# A helical minibinder against a Pseudomonas LprI-like protein

A proline, set just after a glycine and a serine in a short loop, marked one end of the site on the target, the lysozyme inhibitor LprI-like N-terminal domain-containing protein from Pseudomonas. The binder had 86 residues. All structures and binding effects described here were computed, and none was measured.

Target sequence: MRHLALLLLGLCMAISAAESEDPCQQGSAMAANLCHGPAWQAAEDELQRSYDRLLSHFKEYEPELVVELRDAQRSWIRQREQSCSLYARSRVQGSPWTGFWAAQCMAEQARARAAWLKTMLEDEL

Starting binder: MFAEEIEEIVKNVDDEEEYSDKLHEVFDRIADKHEDDEDEDDDVEEKLSLAKMELINMYEFYKEDPDDPLVQAAINEILEEVRKYE

Structure prediction before any mutation:
């Protein structure tokens, strides 16, 4: 499922109202989360689209690879959790900014994974 | 009920490492319940990973101001997502 109801659904309402407030002023971790929230959601949506397209291709043309793709994606999901926790804690600990860096890392890794999955599909065509 | 377990963790666990460990444990149990028969168009593990990591990433926000309406709204949305898997 591409849409986890995010921290950001409530924040989407706030982002609409906060457009006049300049939420990209990063004076606080909450303001940073509000500012970056839409981009993080877009990264996750792009990952889901890239995965779904490749999965659909394998189901139609190379069904023997479907299980392998799902297993690889599950392993990557767990790796992302560990990598982004490590990254965030290497930046700062005991701060709301730890959460910001973890979320930023999750989105960046989603973009990289989406690009890799798109490359794999393009090579199949 | 998984959402109730998560809510208890959020409200009652003060130690950050224990908070994270307990959330990982609950979400692992949710994922194990749904492991073998997921529809390929709906990756339960990815959705659960995002929900879990959002809760973990909110630890300092919640402890700083548990009554913040943005924090409460975000927690409630995550709990509603978890309830879909009960």
């Amino acid at each position: 499922m591409r849409h986890l109801a995010l921290l950001l659904l409530g924040l989407c309402m706030a982002i609409s109202a906060a457009e006049s407030e300049d939420p990209c002023q990063q004076g606080s971790a909450m303001a940073a989360n509000l500012c970056h929230g839409p981009a993080w959601q877009a990264a996750e949506d792009e990952l889901q689209r890239s995965y779904d397209r490749l999965l659909s291709h394998f189901k139609e043309y190379e069904p023997e690879l479907v299980v392998e793709l799902r297993d690889a994606q599950r392993s990557w999901i767990r790796q992302r959790e560990q990598s982004c926790s490590l990254y965030a804690r290497s930046r700062v600990q005991g701060s709301p900014w730890t959460g910001f860096w973890a979320a930023q890392c999750m989105a960046e890794q989603a973009r990289a994974r989406a690009a890799w999955l798109k490359t794999m599909l393009e090579d199949e065509l | 009920m998984f959402a109730e377990e998560i809510e208890e963790i959020v409200k009652n666990v003060d130690d950050e490492e224990e908070y994270s460990d307990k959330l990982h444990e609950v979400f692992d149990r949710i994922a194990d319940k749904h492991e073998d028969d997921e529809d390929e168009d709906d990756d339960v593990e990815e959705k659960l990973s995002l929900a879990k990591m959002e809760l973990i990433n909110m630890y300092e926000f919640y402890k700083e101001d548990p009554d913040d309406p943005l924090v409460q709204a975000a927690i409630n949305e995550i709990l509603e997502e978890v309830r879909k898997y009960e």

The binder's third helix initially ran from the target's Arg74, past its Glu44 and Glu81, to that proline, Pro96. The fourth helix lay against target Met30 and a leucine-rich N-terminal stretch. Each candidate was built from, and compared with, the working design, meaning the best one up to that point.

## Val71 to Thr

After Val71 to Thr, the binder showed a large loss in predicted affinity. Both side chains only grazed target Met30 from the fourth helix, so the local contact explained little. The binder settled differently, however: its Glu60 left target Pro96, and its Glu45 stopped resting against target Arg74 and formed a salt bridge with Arg78.

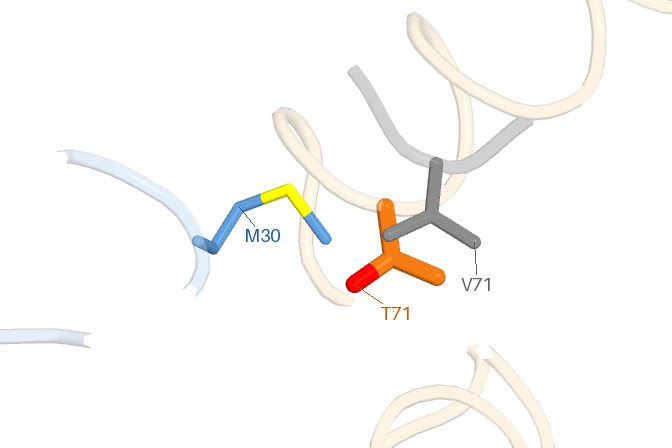
Val71 to Thr beside target Met30, with the old side chain gray, the new one orange and target residues blue. Only one of the repeated predictions is pictured each time, with dashes for its possible hydrogen bonds; some don't hold up in repeat predictions, and the text doesn't count them.

## Glu77 to Ala

Glu77 to Ala came out behind the working design in predicted binding. This fourth-helix glutamate had brushed target Leu6, whereas alanine made no lasting contact. Farther off, binder Glu45 traded target Arg74 for Arg78, and binder Leu50 reached target Met106. Such a faint original contact suggested an indirect effect.

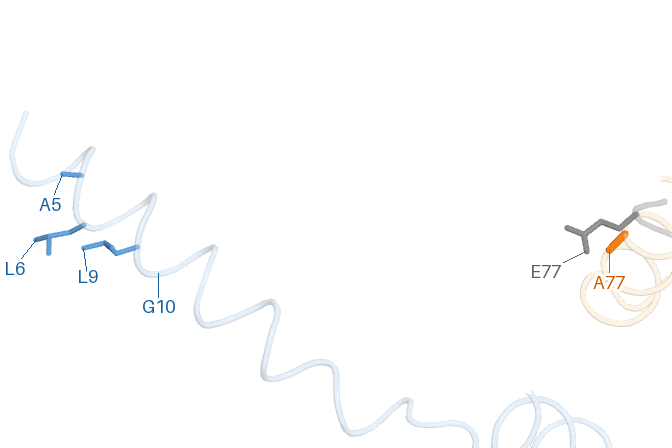
Glu77 to Ala with target Ala5, Leu6, Leu9 and Gly10.

## Leu50 to Met

Leu50 to Met was likely neutral for binding and was not kept. Both residues lay against target Glu44 from the third helix, so one flexible hydrophobic side chain apparently served as well as the other.

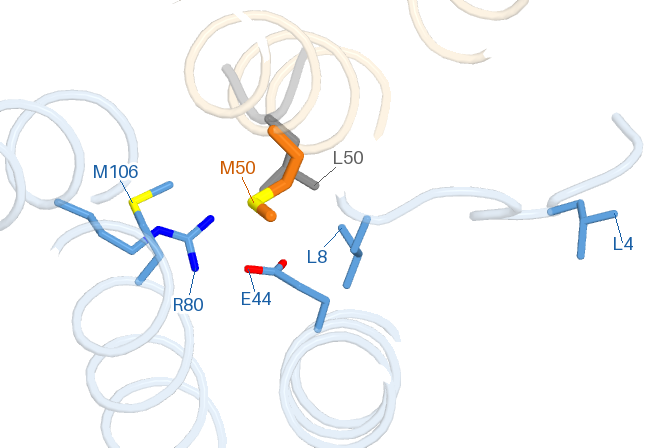
Leu50 to Met among target Leu4, Leu8, Glu44, Arg80 and Met106.

## Met1 to Gly

The computed effect of Met1 to Gly on affinity was detrimental. Neither residue engaged the target from the binder's N-terminus. Binder Glu45 lost its close fit against target Arg74, but the contacts did not explain how so remote a mutation acted.

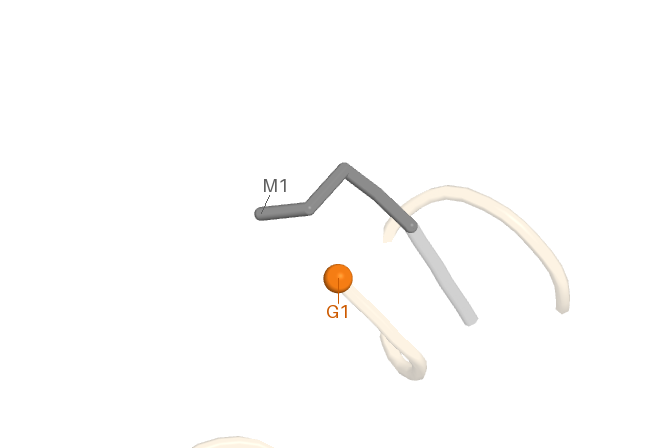
Met1 to Gly, with no target residue near enough to draw.

## Glu81 to Lys

With the binder's Glu81 changed to Lys, predicted affinity fell. The glutamate had rested against target Leu4, while the lysine only skimmed target Gln41 in a repositioned complex. New contacts, including a hydrogen bond from binder Ser49 to target Arg80, did not compensate. The charge reversal may have unsettled the fourth helix against the target's N-terminus.

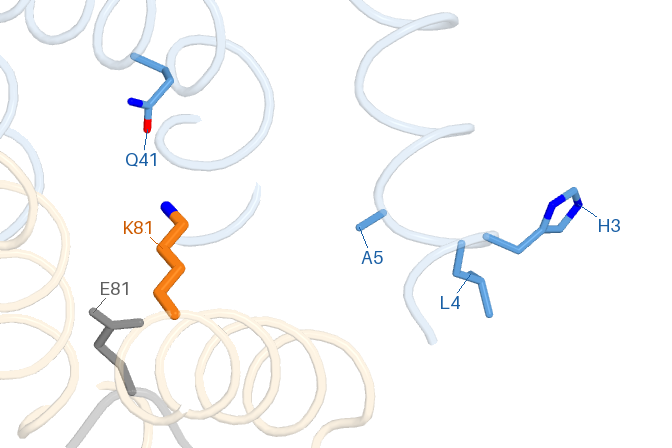
Binder Glu81 to Lys with target His3, Leu4, Ala5 and Gln41.

## Glu77 to Tyr

Glu77 to Tyr finished far behind the working design in predicted binding. The complex could not be placed reliably, leaving nothing to compare with the glutamate's light touch on target Leu6. Since both a small and a bulky uncharged replacement had done worse, the glutamate's charge or shape may have mattered.

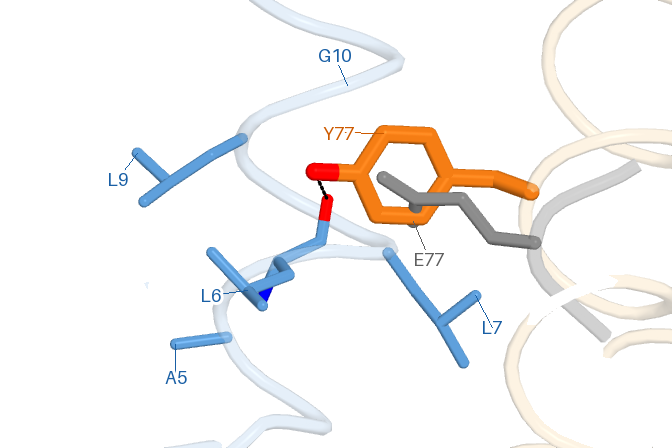
Glu77 to Tyr near target Ala5, Leu6, Leu7, Leu9 and Gly10.

## Asn57 to Leu and Glu60 to Asp

Together, Asn57 to Leu and Glu60 to Asp were predicted to be highly detrimental. On the third helix, the asparagine had sat against target Gly99, but leucine met Ser85 and Thr98 instead. Glu60 had covered target Gly94, Ser95 and Pro96; the shorter aspartate kept Gly94 and hydrogen-bonded to the Ser95 backbone, but missed Pro96. The binder moved, and its Phe61 left target Ala29. Neither mutation could be blamed alone.

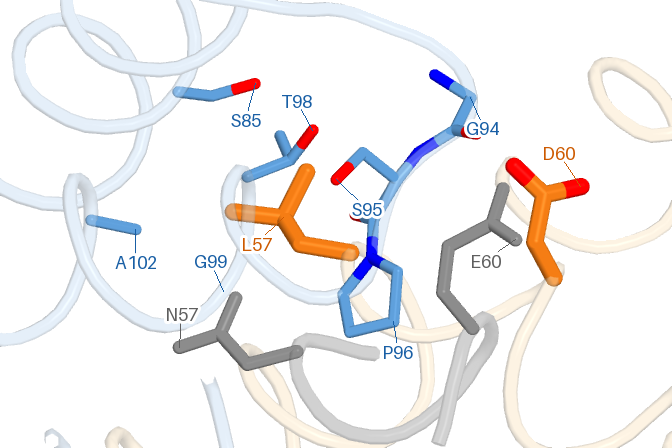
Asn57 to Leu and Glu60 to Asp with target Ser85, Gly94, Ser95, Pro96, Thr98, Gly99 and Ala102.

## Glu60 to Lys

The expected effect of Glu60 to Lys on affinity was unfavorable. Lysine still lay along target Gly94 and Pro96 but lost Ser95, while binder Asp42 picked up target Arg70. Incomplete coverage of the loop was a plausible cause, although the charge had also been reversed.

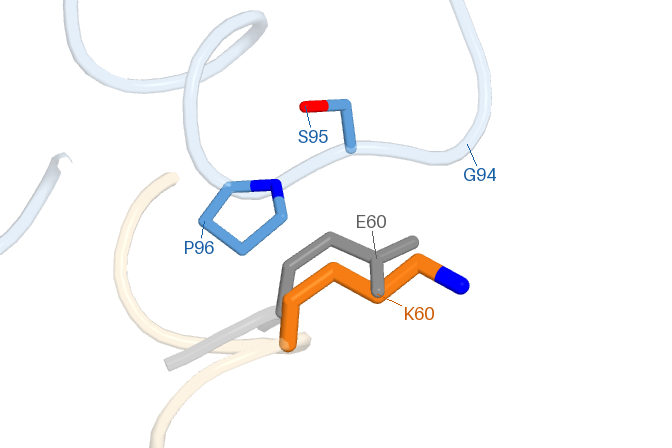
Glu60 to Lys against target Gly94, Ser95 and Pro96.

## Glu38 to Arg and Met58 to Val

After Glu38 to Arg and Met58 to Val, modelled affinity dropped sharply, and no dependable binding arrangement emerged. From a binder loop, Glu38 had made a backbone hydrogen bond to target Arg70 and a salt bridge with Arg74. Met58, on the third helix, had leaned on target Leu7. Arginine could have repelled the target's arginines, and valine is shorter than methionine and less suited to helices, but these effects were not separated.

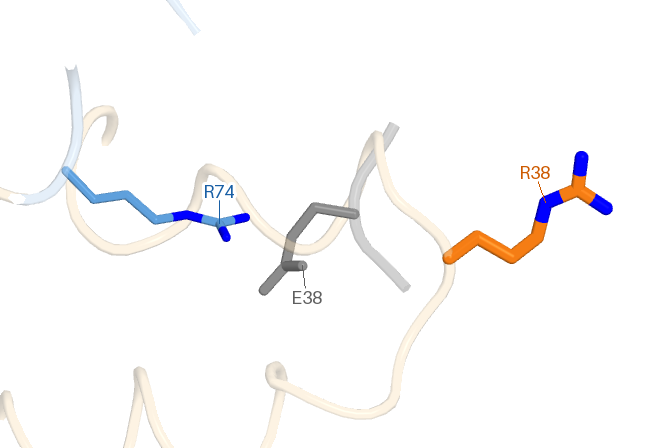
Glu38 to Arg near target Arg74, with the variant laid onto the earlier design's pose.

## Asp41 to Ser and Lys52 to Ile

The candidate combining Asp41 to Ser and Lys52 to Ile trailed the working design in predicted binding. Binder Asp41, in the loop, had only just reached target Asp52, whereas serine hydrogen-bonded to target Arg74. Isoleucine gave up the lysine's salt bridge with target Glu81 and scarcely met that residue. As the binder moved, its Asp42 replaced its Glu45 in pairing with Arg74. Losing the lysine's bridge may have outweighed the gains, though it was not tested alone.

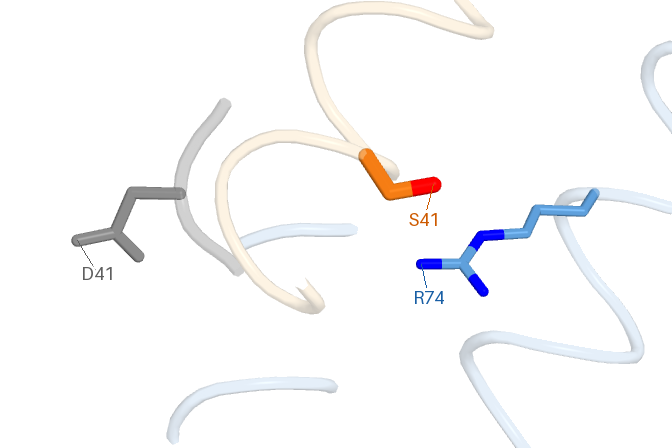
Asp41 to Ser beside target Arg74, with the old binder laid onto the new pose.

## Lys52 to Tyr and Glu64 to Ile

Lys52 to Tyr with Glu64 to Ile was likely very detrimental to binding. At the end of the third helix, isoleucine sat more firmly on target Pro96 than glutamate had. Tyrosine, however, replaced the salt bridge to target Glu81 with a glancing contact, and the binder changed position. This again suggested a need for positive charge at position 52, with the same caveat of a second mutation.

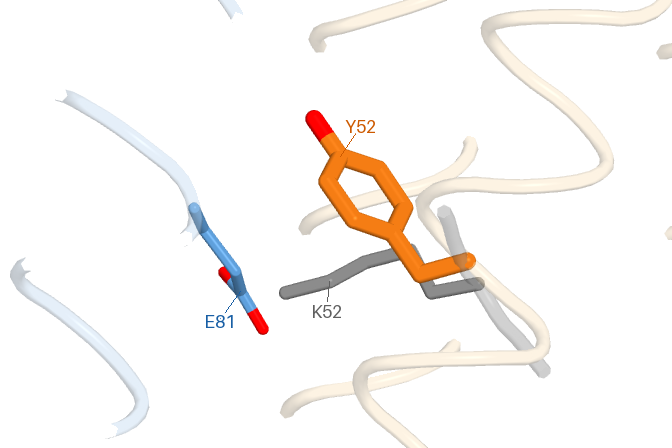
Lys52 to Tyr beside target Glu81.

## Leu70 to Ile and Glu77 to Ala

The predicted effect of Leu70 to Ile plus Glu77 to Ala was weaker binding. On the fourth helix, isoleucine kept the leucine's contact with target Met30 but exchanged Leu11 for Leu34. Alanine again lost the touch on target Leu6, and binder Glu45 swung toward target Arg78. The result resembled Glu77 to Ala alone, so the isoleucine offered no evident rescue.

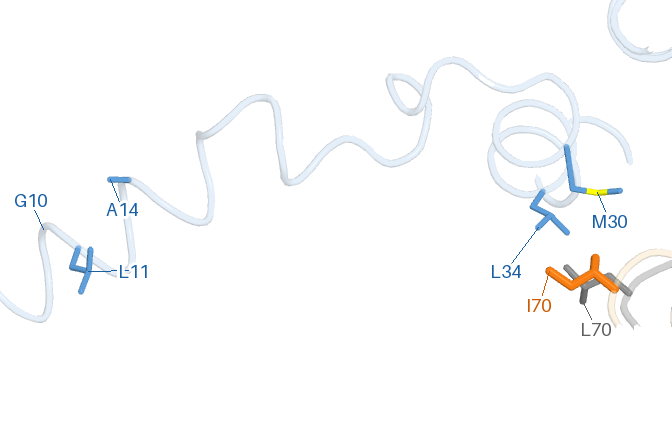
Leu70 to Ile with target Gly10, Leu11, Ala14, Met30 and Leu34.

## Glu46 to Leu

After Glu46 to Leu, the binder showed a gain in predicted affinity, and this candidate became the working design. The glutamate, early in the third helix, had sat close to the like charge of target Glu44. Leucine instead nestled against target Leu47 and Ile77, and the binder adjusted so that its Leu70 reached target Ala14. The mutation probably both relieved repulsion and covered a hydrophobic patch.

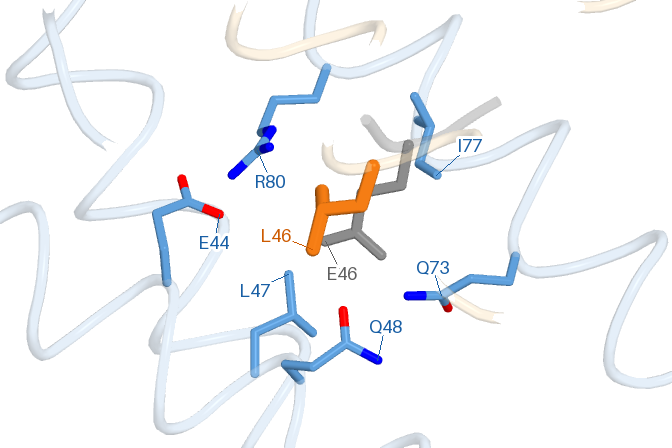
Glu46 to Leu among target Glu44, Leu47, Gln48, Gln73, Ile77 and Arg80.

## Asn57 to Glu

Asn57 to Glu fell behind the new working design in predicted binding. Where asparagine had simply rested on target Gly99, glutamate formed a salt bridge with Arg89, hydrogen-bonded to Ser85 and the Gly99 backbone, and contacted Thr98 and Ala102. Yet the binder was displaced, its Glu45 switching from target Arg74 to Arg78 and its Leu70 leaving target Ala14. As with leucine earlier, reaching toward Ser85 and Thr98 may have compromised the wider fit.

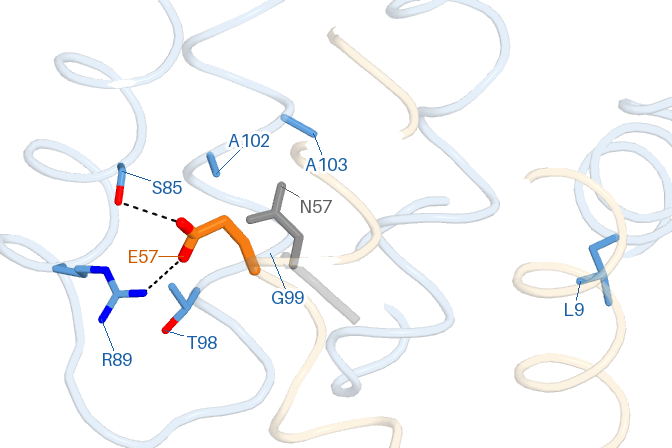
Asn57 to Glu with target Leu9, Ser85, Arg89, Thr98, Gly99, Ala102 and Ala103.

## Glu45 to His

Glu45 to His was likely beneficial for binding and was carried forward alongside Leu46. Histidine stayed against target Arg74, with a hydrogen bond in place of the salt bridge. The binder also resettled, bringing its Glu54 against target Leu6 and its Leu70 from target Ala14 to Cys12. A flat, polar ring may have suited Arg74 better than a glutamate that could also be drawn to Arg78.

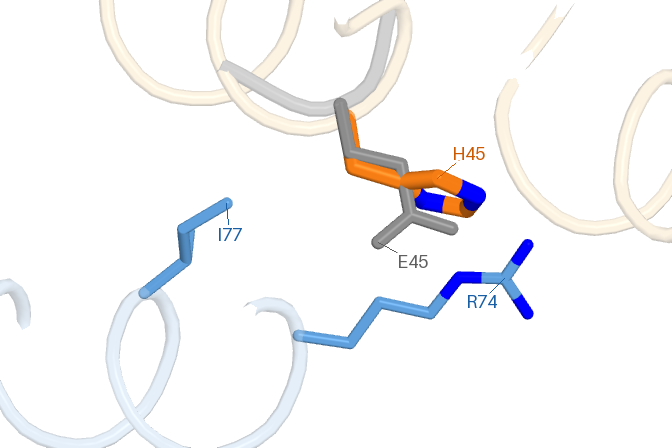
Glu45 to His with target Arg74 and Ile77.

## Glu54 to Gly and Glu60 to His

The computed effect of Glu54 to Gly with Glu60 to His was beneficial, and both joined the working design. Glu54, midway along the third helix, had lain against target Leu6 and hydrogen-bonded to its backbone; glycine merely grazed Leu8. Histidine preserved contact with target Gly94, Ser95 and Pro96. In the altered arrangement, binder Glu77 met target Leu7, while binder Leu70 and Ala74 left target Cys12 and Leu9. Glycine may have made room for the target's N-terminal helix, or histidine may have fitted the loop better, but neither was tested alone.

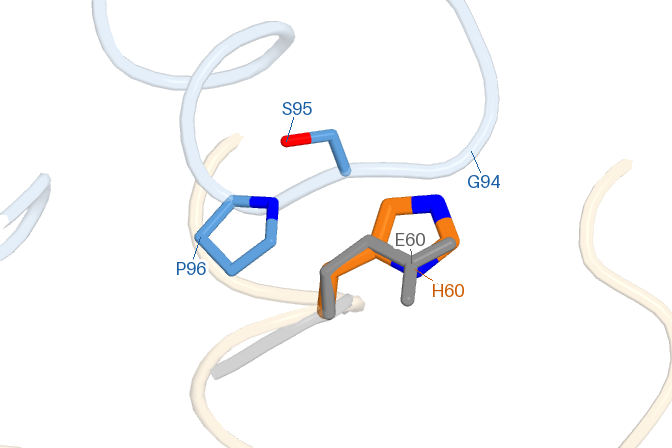
Glu60 to His against target Gly94, Ser95 and Pro96.

## Glu38 to Gly

After Glu38 to Gly, predicted affinity was on a par with the working design, which stayed unchanged. Glu38 had by then lost its salt bridge and held only a backbone hydrogen bond to target Arg70. That bond disappeared with glycine, as did binder Glu81's contact with target Leu4, suggesting that neither was essential in this setting.

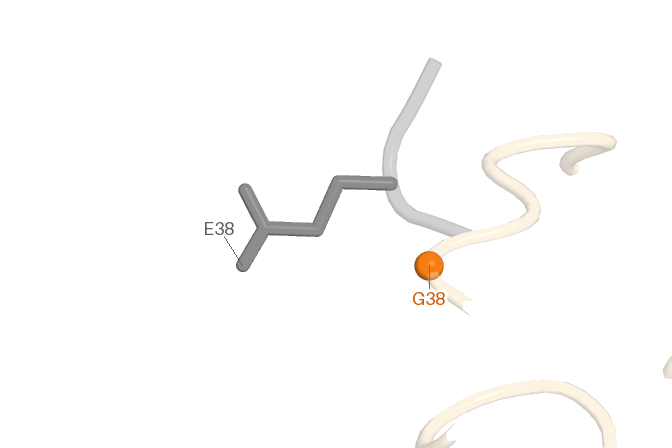
Glu38 to Gly, with the old binder laid onto the new pose and no target residue near enough to draw.

## The final design and the target's preferences

The best design carried Glu45 to His, Glu46 to Leu, Glu54 to Gly and Glu60 to His. It was predicted to bind far better than the starting binder, with a confidently modelled interface.

Final binder: MFAEEIEEIVKNVDDEEEYSDKLHEVFDRIADKHEDDEDEDDDVHLKLSLAKMGLINMYHFYKEDPDDPLVQAAINEILEEVRKYE

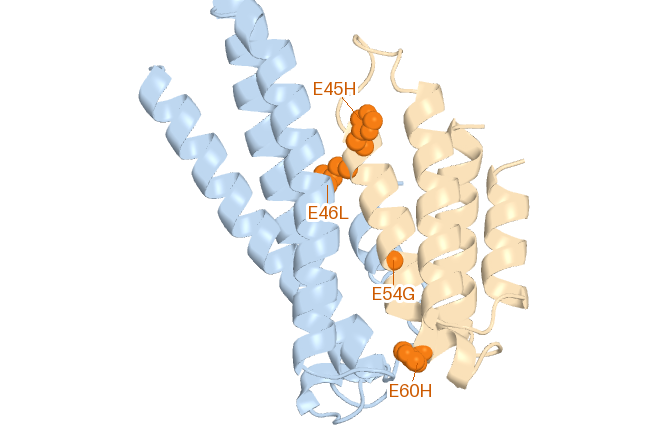
The final complex, with the target pale blue, the binder pale orange and the side chains that differ from the start as orange spheres.

The binder's third helix carried most of the interface. The predictions favored a hydrophobic residue at position 46 against target Leu47 and Ile77, and histidine at 45 against target Arg74. They also favored keeping a compact asparagine at 57 over target Gly99, and accepted leucine or methionine at 50. Evidence from paired mutations supported lysine at 52 opposite target Glu81, and glycine at 54 together with a histidine at 60 spanning target Gly94 to Pro96.

Around these, binder Met53 met target Glu81 and Met106, Phe61 lay among target Ala29, Met30, Asn33 and Pro96, and Asp42 paired with target Arg70, though none was varied. On the fourth helix, the predictions favored retaining Val71, Glu77 and Glu81.

They disfavored an acid beside target Glu44, longer reaches from position 57, partial coverage of the proline loop, and arrangements that drew position 45 toward target Arg78. Extra local contacts were a poor guide when they came at the expense of the fit along the rest of the helix.